The target was a ricin B lectin domain-containing protein from the mushroom Galerina marginata. Its site was a largely polar surface of strands and loops, rich in acidic side chains, and the binder was an antibody Fv. Every structure here is a model, and every effect on binding was judged by computation from the modelled interface, with nothing measured.

Target sequence: MSLAPGIYLIRNRKTGFYIVPNNKTSSGDLVTTIKIGDQVPKEAKLTVSVDRTGVYTIESDSNLSVADSGKTDKNGKRYLEWQEGDYQWSIKAASTGLWNIKLVNDPKFAADNFTIGRNVILVENGDASETRWEFVSSG

Starting antibody: VH: DVQLQESGPSLVKPSQTLSLTCSVTGDSKKRISASWIRKFPGNRLEYMGYVNYLGNTFYNPSLKSRISITRDTSKNQYYLDLNSVTTEDTATYYCANGKLVYWGQGTLVTVSA VL: DIVLTQSPATLSVTPGNSVSLSCRASQSVGPMLHWYQQKSHESPRLLIKAATLLQSGIPSRFSGSGSGTDFTLSINSVETEDFGMYFCQQSYGESTTFGGGTKLEIK

In silico complex, binder last:
């Protein structure tokens, strides 16, 4: 089962929070998650694309890509940034209706960091519920 | 803040190889997939192919026997080679990123004896 | 490949009036249909991403609608700077394709 290209809300299994830039998000800003209430903000609608080789991009409505920052925070957690460009991911089914978002050439998985900063981080264990993401079709 | 610019010859003779360079500048330049697009006289656009930032390629089947798209990540440059050109290859050639958001200025290439 | 058919080929309009441009795909592309403007001597400029997502810096008189096979770009109260070529482009299939374009010109 592969994820079709489209417009999605991306919700974490563990936290129920969504990856959402805000209208002031710039290149270099942290990728974070937030709780969404009854009305879905426009910015929560992310464009998911895939190329012929099966690698994905995840983009905001302002064309910023979810990307590995290559940096660690003060707690030693490698984190994600919004960046200009075409940063590419491996998105694979983890279980029914749930997906891992993984570096293409490295066993590191995007996880909601529910402890400090609400930032999305990279972890090495893809089995944990915080590495499981639901892609809710929005368009 | 990502900028692309095409360079190369403006005139190429039939049967020769058309070679163009796309130079990428800006903060995210190393994470760009590069696409080549051309616009024929008469305003028709043709997608030619890409190389993604991981090095994998796709070529439009109509060009597959003649086209090569390569990159040099140390120079942040991407290259288009189109072999065995004819006058029908006369077009303005653009490079762009993989999502076609950032475009170069375009370069007109005329194929003429 | 997925063929995109744009109509009309040429659309003449008096500034101040509203217009709609059509793009039809030969098979469903979901929402993965994008609209570009290209003025003389310029590179294509992305107006609408994924059928409906107005891009930063694009005037609010531009809007997009549709999903699947039938898509519309609407310009409410056309201004003189809007004249030029408009292209649709799909990114759903393995190979990106463009429509043939609609020329928007002064009546």
């Amino acid at each position: 089962m592969s994820l079709a290209p489209g417009i999605y809300l991306i919700r974490n299994r563990k936290t129920g929070f969504y990856i959402v830039p805000n209208n002031k998000t710039s290149s270099g800003d942290l990728v974070t998650t937030i709780k969404i209430g009854d009305q879905v903000p426009k910015e929560a609608k992310l464009t998911v694309s895939v190329d012929r080789t099966g690698v994905y991009t995840i983009e905001s409505d302002s064309n910023l890509s979810v990307a590995d920052s290559g940096k660690t925070d003060k707690n030693g957690k490698r984190y994600l940034e919004w960046q200009e460009g075409d940063y590419q991911w491996s998105i694979k089914a983890a279980s029914t209706g749930l997906w891992n978002i993984k570096l293409v050439n490295d066993p590191k998985f995007a996880a909601d960091n529910f402890t400090i900063g609400r930032n999305v981080i990279l972890v090495e264990n893809g089995d944990a519920s915080e590495t499981r993401w639901e892609f809710v079709s929005s368009g | 803040d990502v900028q692309l610019q095409e360079s190369g010859p403006s005139l190429v003779k039939p049967s020769q190889t058309l070679s163009l360079t796309c130079s990428v500048t800006g903060d995210s330049k190393k994470r760009i997939s590069a696409s080549w697009i051309r616009k024929f006289p008469g305003n028709r656009l043709e997608y030619m192919g890409y190389v993604n930032y991981l090095g994998n390629t796709f070529y439009n089947p109509s060009l597959k026997s003649r086209i090569s798209i390569t990159r040099d990540t140390s120079k942040n440059q991407y290259y288009l080679d189109l072999n065995s050109v004819t006058t029908e290859d006369t077009a303005t050639y653009y490079c762009a990123n993989g999502k076609l958001v950032y475009w170069g200025q375009g370069t007109l290439v005329t194929v003429s004896a | 490949d997925i063929v995109l058919t744009q109509s009309p080929a040429t659309l003449s309009v008096t500034p101040g009036n509203s217009v709609s441009l059509s793009c039809r795909a030969s098979q469903s592309v979901g929402p993965m249909l994008h609209w570009y403007q290209q003025k003389s001597h310029e590179s294509p400029r992305l107006l609408i991403k994924a059928a409906t997502l107005l891009q930063s810096g694009i005037p609010s008189r531009f809007s997009g609608s549709g999903s699947g096979t039938d898509f519309t770009l609407s310009i409410n109260s056309v201004e003189t700077e809007d004249f030029g070529m408009y292209f649709c482009q799909q990114s759903y299939g393995e190979s990106t394709t463009f429509g043939g374009g609609t020329k928007l010109e002064i009546k």

Residues are numbered sequentially along each chain, not by an antibody convention. In the starting model, the heavy chain met the target stretch from Q83 to Q88 and reached across to D51 and R52. The light chain lay against target P5 to I7 and the region from S60 to N63.

The first variant carried heavy-chain S33R, replacing a serine that rested against target D86 and hydrogen-bonded to it through the backbone. It was predicted to bind worse than the starting design. The arginine kept those contacts and formed a salt bridge with target D51, but heavy-chain Y53 lost its packing against D86. Crowding may have cost more than the new charge pair returned.

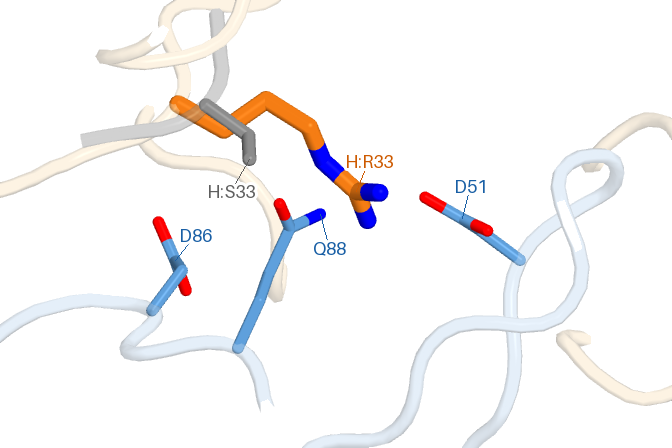
Heavy-chain S33R is shown with the old side chain in gray, the new one in orange, and target D51, D86 and Q88 in blue. These views use one predicted model apiece and draw its polar contacts as dashes; a bond that most other predictions lack is treated as absent in the text.

Heavy-chain L54I + G98M altered a leucine touching target V104 and a glycine whose backbone bonded to target D86. Predicted binding hardly changed, and the pair was not kept. Isoleucine preserved the V104 contact, as a similar hydrophobic side chain might, while methionine lost the hydrogen bond and only grazed target D51, D86 and Q88.

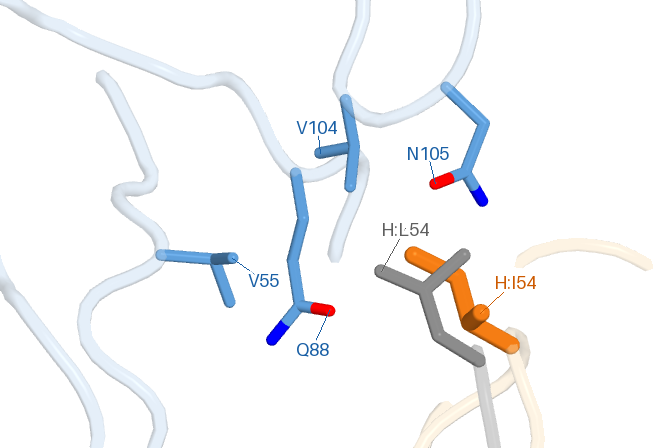
Heavy-chain L54I is shown near target V55, Q88, V104 and N105.

Heavy-chain S28N exchanged a serine that hydrogen-bonded to the backbone of target E84. This variant was predicted to bind about as well as the starting design, which stayed in place. Asparagine made the same bond and added some packing against E84, to no evident advantage.

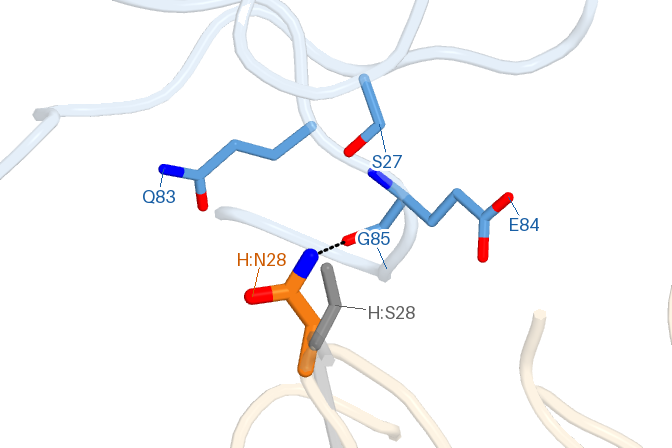
Heavy-chain S28N appears beside target S27, Q83, E84 and G85.

In heavy-chain F58Y + light-chain Q55I, the original phenylalanine lay against target R52, and the glutamine bonded to target N63 and the backbone of D61. The variant was predicted to bind better and became the best design so far. Tyrosine retained the R52 contact, whereas isoleucine gave up the hydrogen bonds. Elsewhere, heavy-chain Y102 met target E84 and light-chain S56 met target S62, while light-chain P31 left target I7. A small resettling of the interface may explain the gain, which cannot be assigned to either substitution alone.

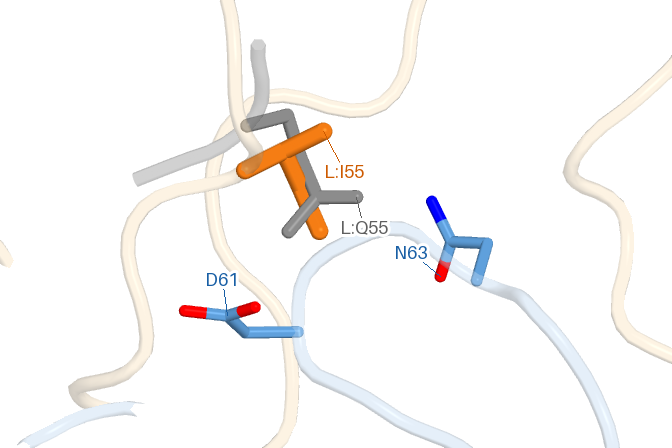
Light-chain Q55I is shown with target D61 and N63.

On that background, heavy-chain G98M was tried alone, replacing the glycine that bonded through its backbone to target D86. It was predicted to bind much the same and was set aside. Methionine again made only glancing contacts, and the D86 bond disappeared along with some neighboring interactions. The contacts do not explain why these losses cost so little.

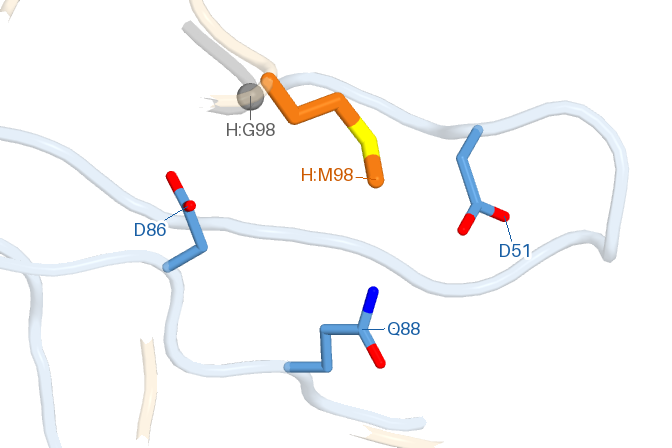
Heavy-chain G98M is drawn among target D51, D86 and Q88.

Heavy-chain V101T put a hydroxyl in place of a methyl group on a valine packed against target N63. The variant was predicted to bind far worse. Threonine scarcely reached N63, and heavy-chain V2, S28 and Y102 all lost their packing against target E84, although heavy-chain K99 gained a bond to target T57. Since valine and threonine are nearly the same shape, the nonpolar surface probably helped seat this part of the antibody.

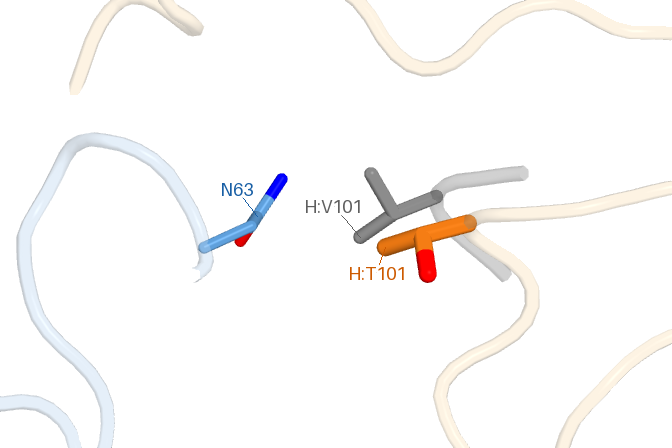
Heavy-chain V101T is shown next to target N63.

Heavy-chain R31V replaced an arginine that lay against target Y87, hydrogen-bonded to Q83 and the backbone of D68, and shared a backbone-to-backbone bond with D86. Predicted binding fell sharply. Valine held no lasting contact with the target, and heavy-chain V2 came away from target E84. New contacts from heavy-chain K30 and I32 did not compensate. The short, branched side chain seemed unable to hold the loop in its former position.

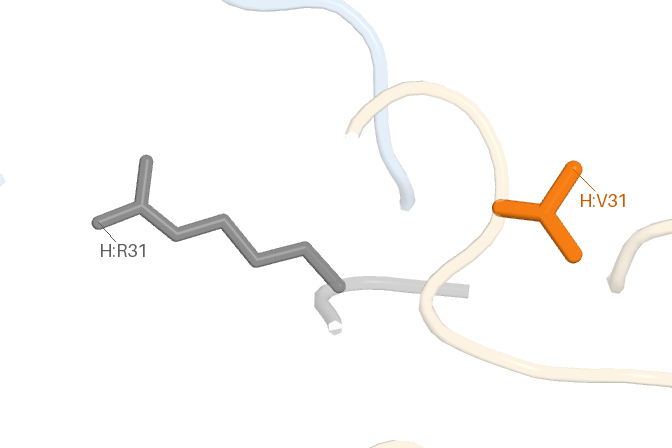
Heavy-chain R31V is shown with the old binder laid onto the new pose and no target residue close enough to draw.

Light-chain G93S added a small side chain to a glycine whose backbone bonded to target R52. This variant was predicted to bind far worse than the best design so far. Serine made no steady contact, and heavy-chain Y50 lost its bond to the R52 backbone, though light-chain E94 gained packing against that residue. Glycine can adopt backbone angles that strain other residues, and the loop may have relied on that freedom.

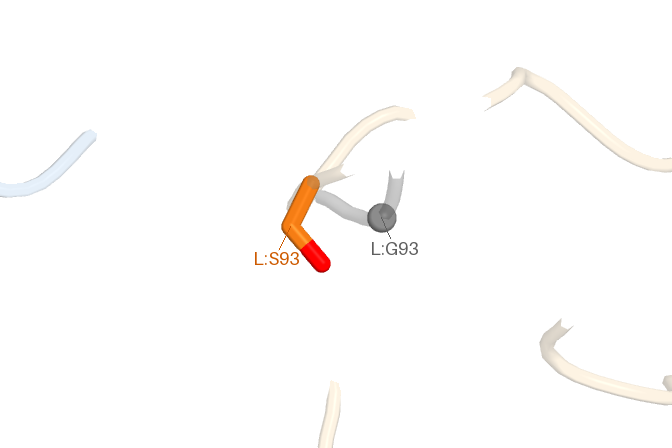
Light-chain G93S is shown with no target residue near enough to include.

Heavy-chain Y53T + L54V shortened adjacent residues. The tyrosine had covered target D86, Y87 and Q88 and bonded to the Q88 backbone, while the leucine had touched target V104. Together the substitutions were predicted to make binding much worse. Threonine kept only the packing against Q88, and valine still reached V104. Loss of the broad aromatic surface was the likelier cause, although the two changes were not separated.

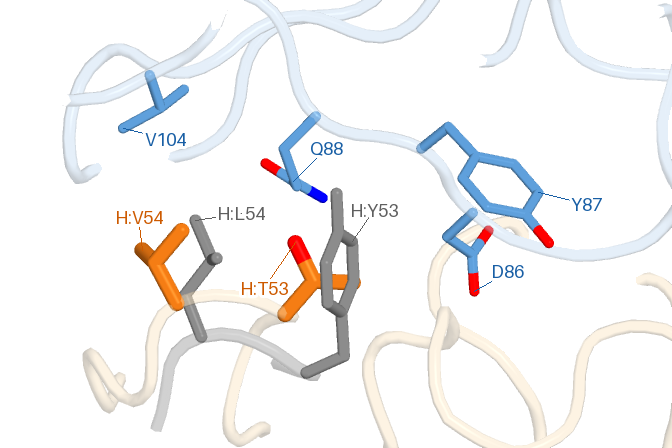
Heavy-chain Y53T + L54V is drawn against target D86, Y87, Q88 and V104.

Heavy-chain S33K placed a flexible, positive side chain where serine touched and bonded to target D86. It was predicted to bind far worse. Lysine kept the D86 contacts but formed no salt bridge, while heavy-chain S28, R31 and Y53 each lost a contact. As with arginine, extra bulk probably disturbed the neighbors, this time with no charge pair to offset it.

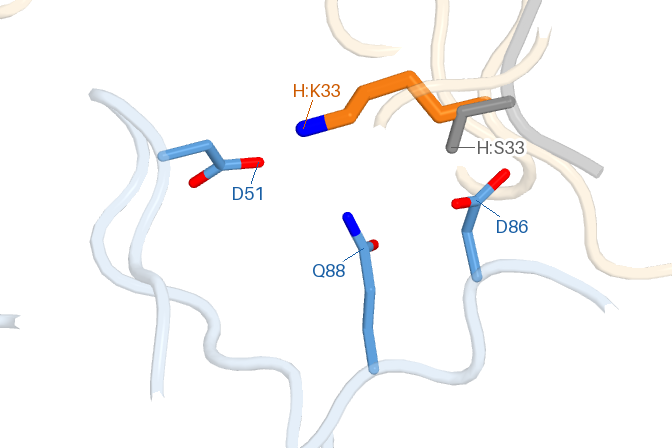
Heavy-chain S33K appears with target D51, D86 and Q88.

Heavy-chain R31Y substituted an aromatic ring for the arginine that contacted target D68, Q83, D86 and Y87. Predicted to bind better, this variant became the best design so far. Tyrosine preserved the backbone bond with D86 and the packing against Y87, but dropped the bonds to D68 and Q83. Set beside the valine result, this suggested that the position needed a side chain large enough to lie along Y87 and keep the backbone aligned, more than it needed a positive charge.

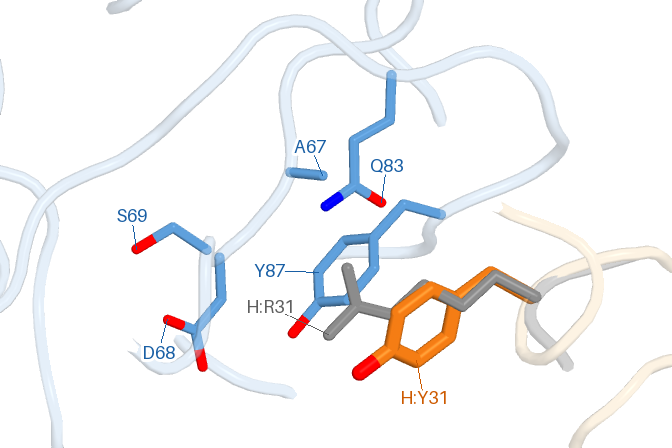
Heavy-chain R31Y is shown among target A67, D68, S69, Q83 and Y87.

Heavy-chain Y53H changed the ring that rested on target Y87 and Q88 and bonded to the Q88 backbone. The prediction was for far worse binding. Histidine nevertheless retained those contacts. Some heavy-chain contacts were gained elsewhere, while light-chain K49 and L53 lost their packing against target T47 and D61, respectively. A smaller, more polar ring may have fitted less well, but the local contacts do not explain so large a drop.

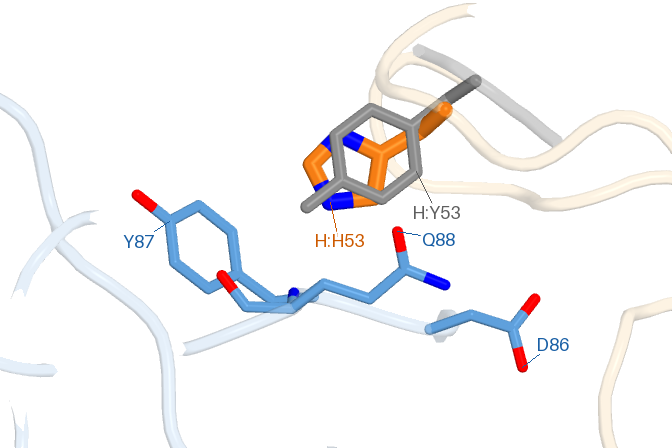
Heavy-chain Y53H is shown beside target D86, Y87 and Q88.

Heavy-chain S33L introduced a hydrophobic side chain at the serine adjoining target D86. The variant was predicted to bind worse. Leucine held the D86 contacts and also touched target Q88, but heavy-chain Y53 lost its bond to the Q88 backbone and heavy-chain S28 switched partners. Charged and uncharged replacements had now both fared poorly, pointing to size as the shared problem.

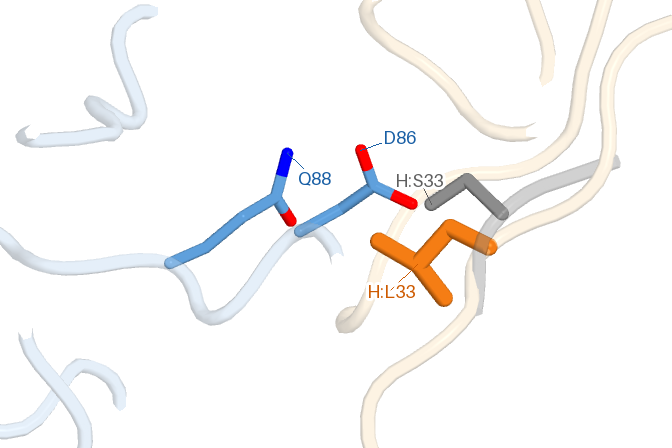
Heavy-chain S33L is drawn with target D86 and Q88.

Heavy-chain S28H + Y58W enlarged a serine that touched and bonded to target E84 and a tyrosine that lay against target R52. Binding was predicted to stay about level, and neither substitution was carried forward. Histidine traded E84 for packing against target Q83, and tryptophan remained on R52. That arginine appeared able to accept different aromatic partners, consistent with the general tendency of arginine to pack against rings.

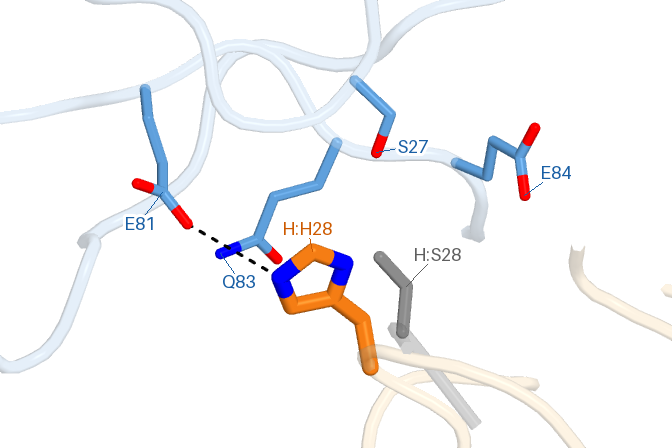
Heavy-chain S28H appears near target S27, E81, Q83 and E84.

Heavy-chain N56G + light-chain I55Q removed a side chain touching target T53 and restored glutamine where isoleucine only brushed target D61 and N63. This variant was predicted to bind about equally well, so the best design so far stood. Glycine made little contact with T53, and glutamine recovered its bond to N63, while nearby light-chain contacts with target T47 and D61 were lost. Gains and losses may have cancelled, or neither position may have mattered much.

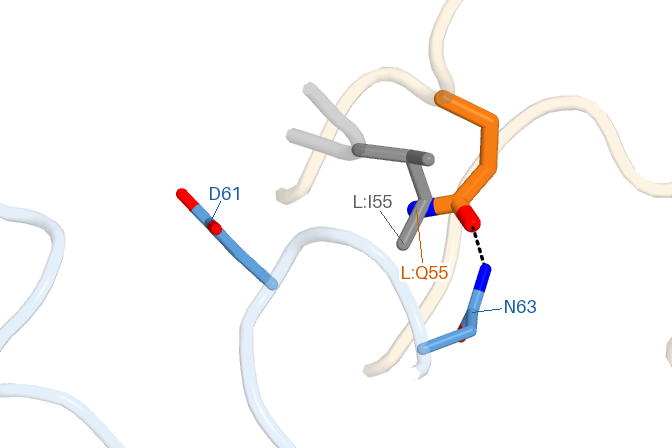
Light-chain I55Q is shown with target D61 and N63.

Heavy-chain K99R kept the positive charge of a lysine that lay against target S49, T57 and E59 and bonded through its backbone to D86. The variant was predicted to bind better and was adopted as the best design so far. Arginine retained the backbone bond, formed salt bridges with target E59 and D86, and hydrogen-bonded to the backbones of target N63, E84 and G85. Heavy-chain Y53 also regained its packing against D86. Arginine's flat guanidinium group donates hydrogen bonds in several directions, which probably let it link acidic groups and backbone oxygens that lysine could not reach at once.

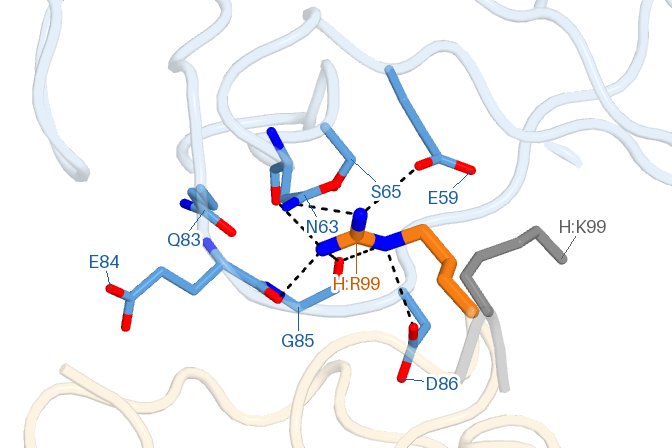
Heavy-chain K99R is shown among target E59, N63, E84, G85 and D86.

Heavy-chain Y50R + V101R replaced a tyrosine that only skimmed target D51 and R52, along with the valine against target N63. The pair was predicted to bind far worse. R50 formed a salt bridge with D51 and R101 still touched N63, but heavy-chain Y102 lost its bond to the N63 backbone, and light-chain packing against target S49 and T47 was lost. The earlier threonine result cast suspicion on position 101, though either arginine could have been responsible.

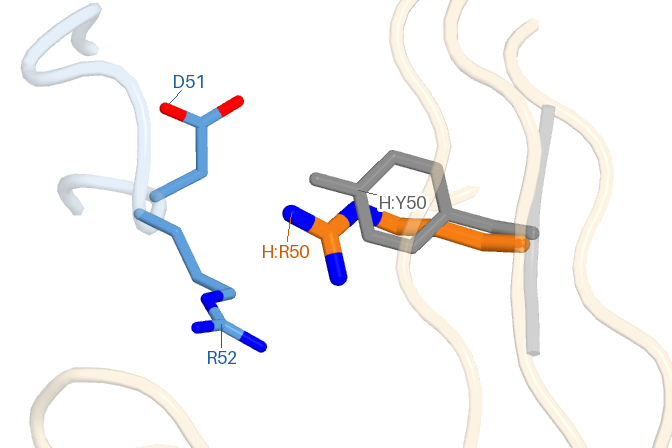
Heavy-chain Y50R is drawn beside target D51 and R52.

The best design overall combined heavy-chain R31Y + F58Y + K99R with light-chain Q55I. It was predicted to bind far better than the starting antibody, and its interface was modelled with confidence.

Final antibody: VH: DVQLQESGPSLVKPSQTLSLTCSVTGDSKKYISASWIRKFPGNRLEYMGYVNYLGNTYYNPSLKSRISITRDTSKNQYYLDLNSVTTEDTATYYCANGRLVYWGQGTLVTVSA VL: DIVLTQSPATLSVTPGNSVSLSCRASQSVGPMLHWYQQKSHESPRLLIKAATLLISGIPSRFSGSGSGTDFTLSINSVETEDFGMYFCQQSYGESTTFGGGTKLEIK

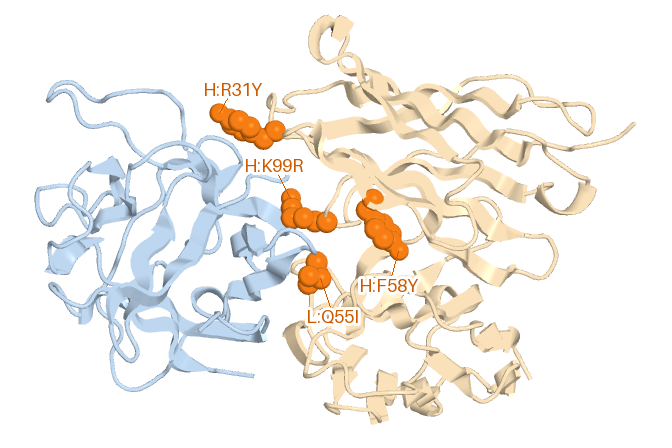
The final complex is shown with the target in pale blue, the antibody in pale orange, and the side chains that differ from the start as orange spheres.

The predictions favored a binder organized around target D86 and its neighbors. That aspartate was held by heavy-chain N97 and by the backbones of heavy-chain positions 31, 33, 98 and 99. Around it, the preferred heavy-chain side chains were arginine at 99 to bridge target E59 and D86, tyrosines at 31 and 53 to cover target Y87 and the adjoining residues, a small serine at 33, and a nonpolar valine at 101 against target N63. Target R52 was suited by an aromatic ring at heavy-chain 58 and by glycine at light-chain 93. Light-chain K49, never varied, added a salt bridge to target E59 and hydrogen bonds to S60 and N63.

The predictions argued against added bulk at heavy-chain 33, a short branched residue at 31, a smaller side chain at 53, a polar one at 101, and serine in place of the light-chain glycine at 93. Heavy-chain positions 28, 54, 56 and 98 appeared more tolerant. Although the site was acidic, extra positive charge was not enough, and both variants that gained a salt bridge to target D51 were predicted to bind worse. Charge pairing was favored where it fitted into the surrounding hydrogen bonds and left the neighboring residues in place.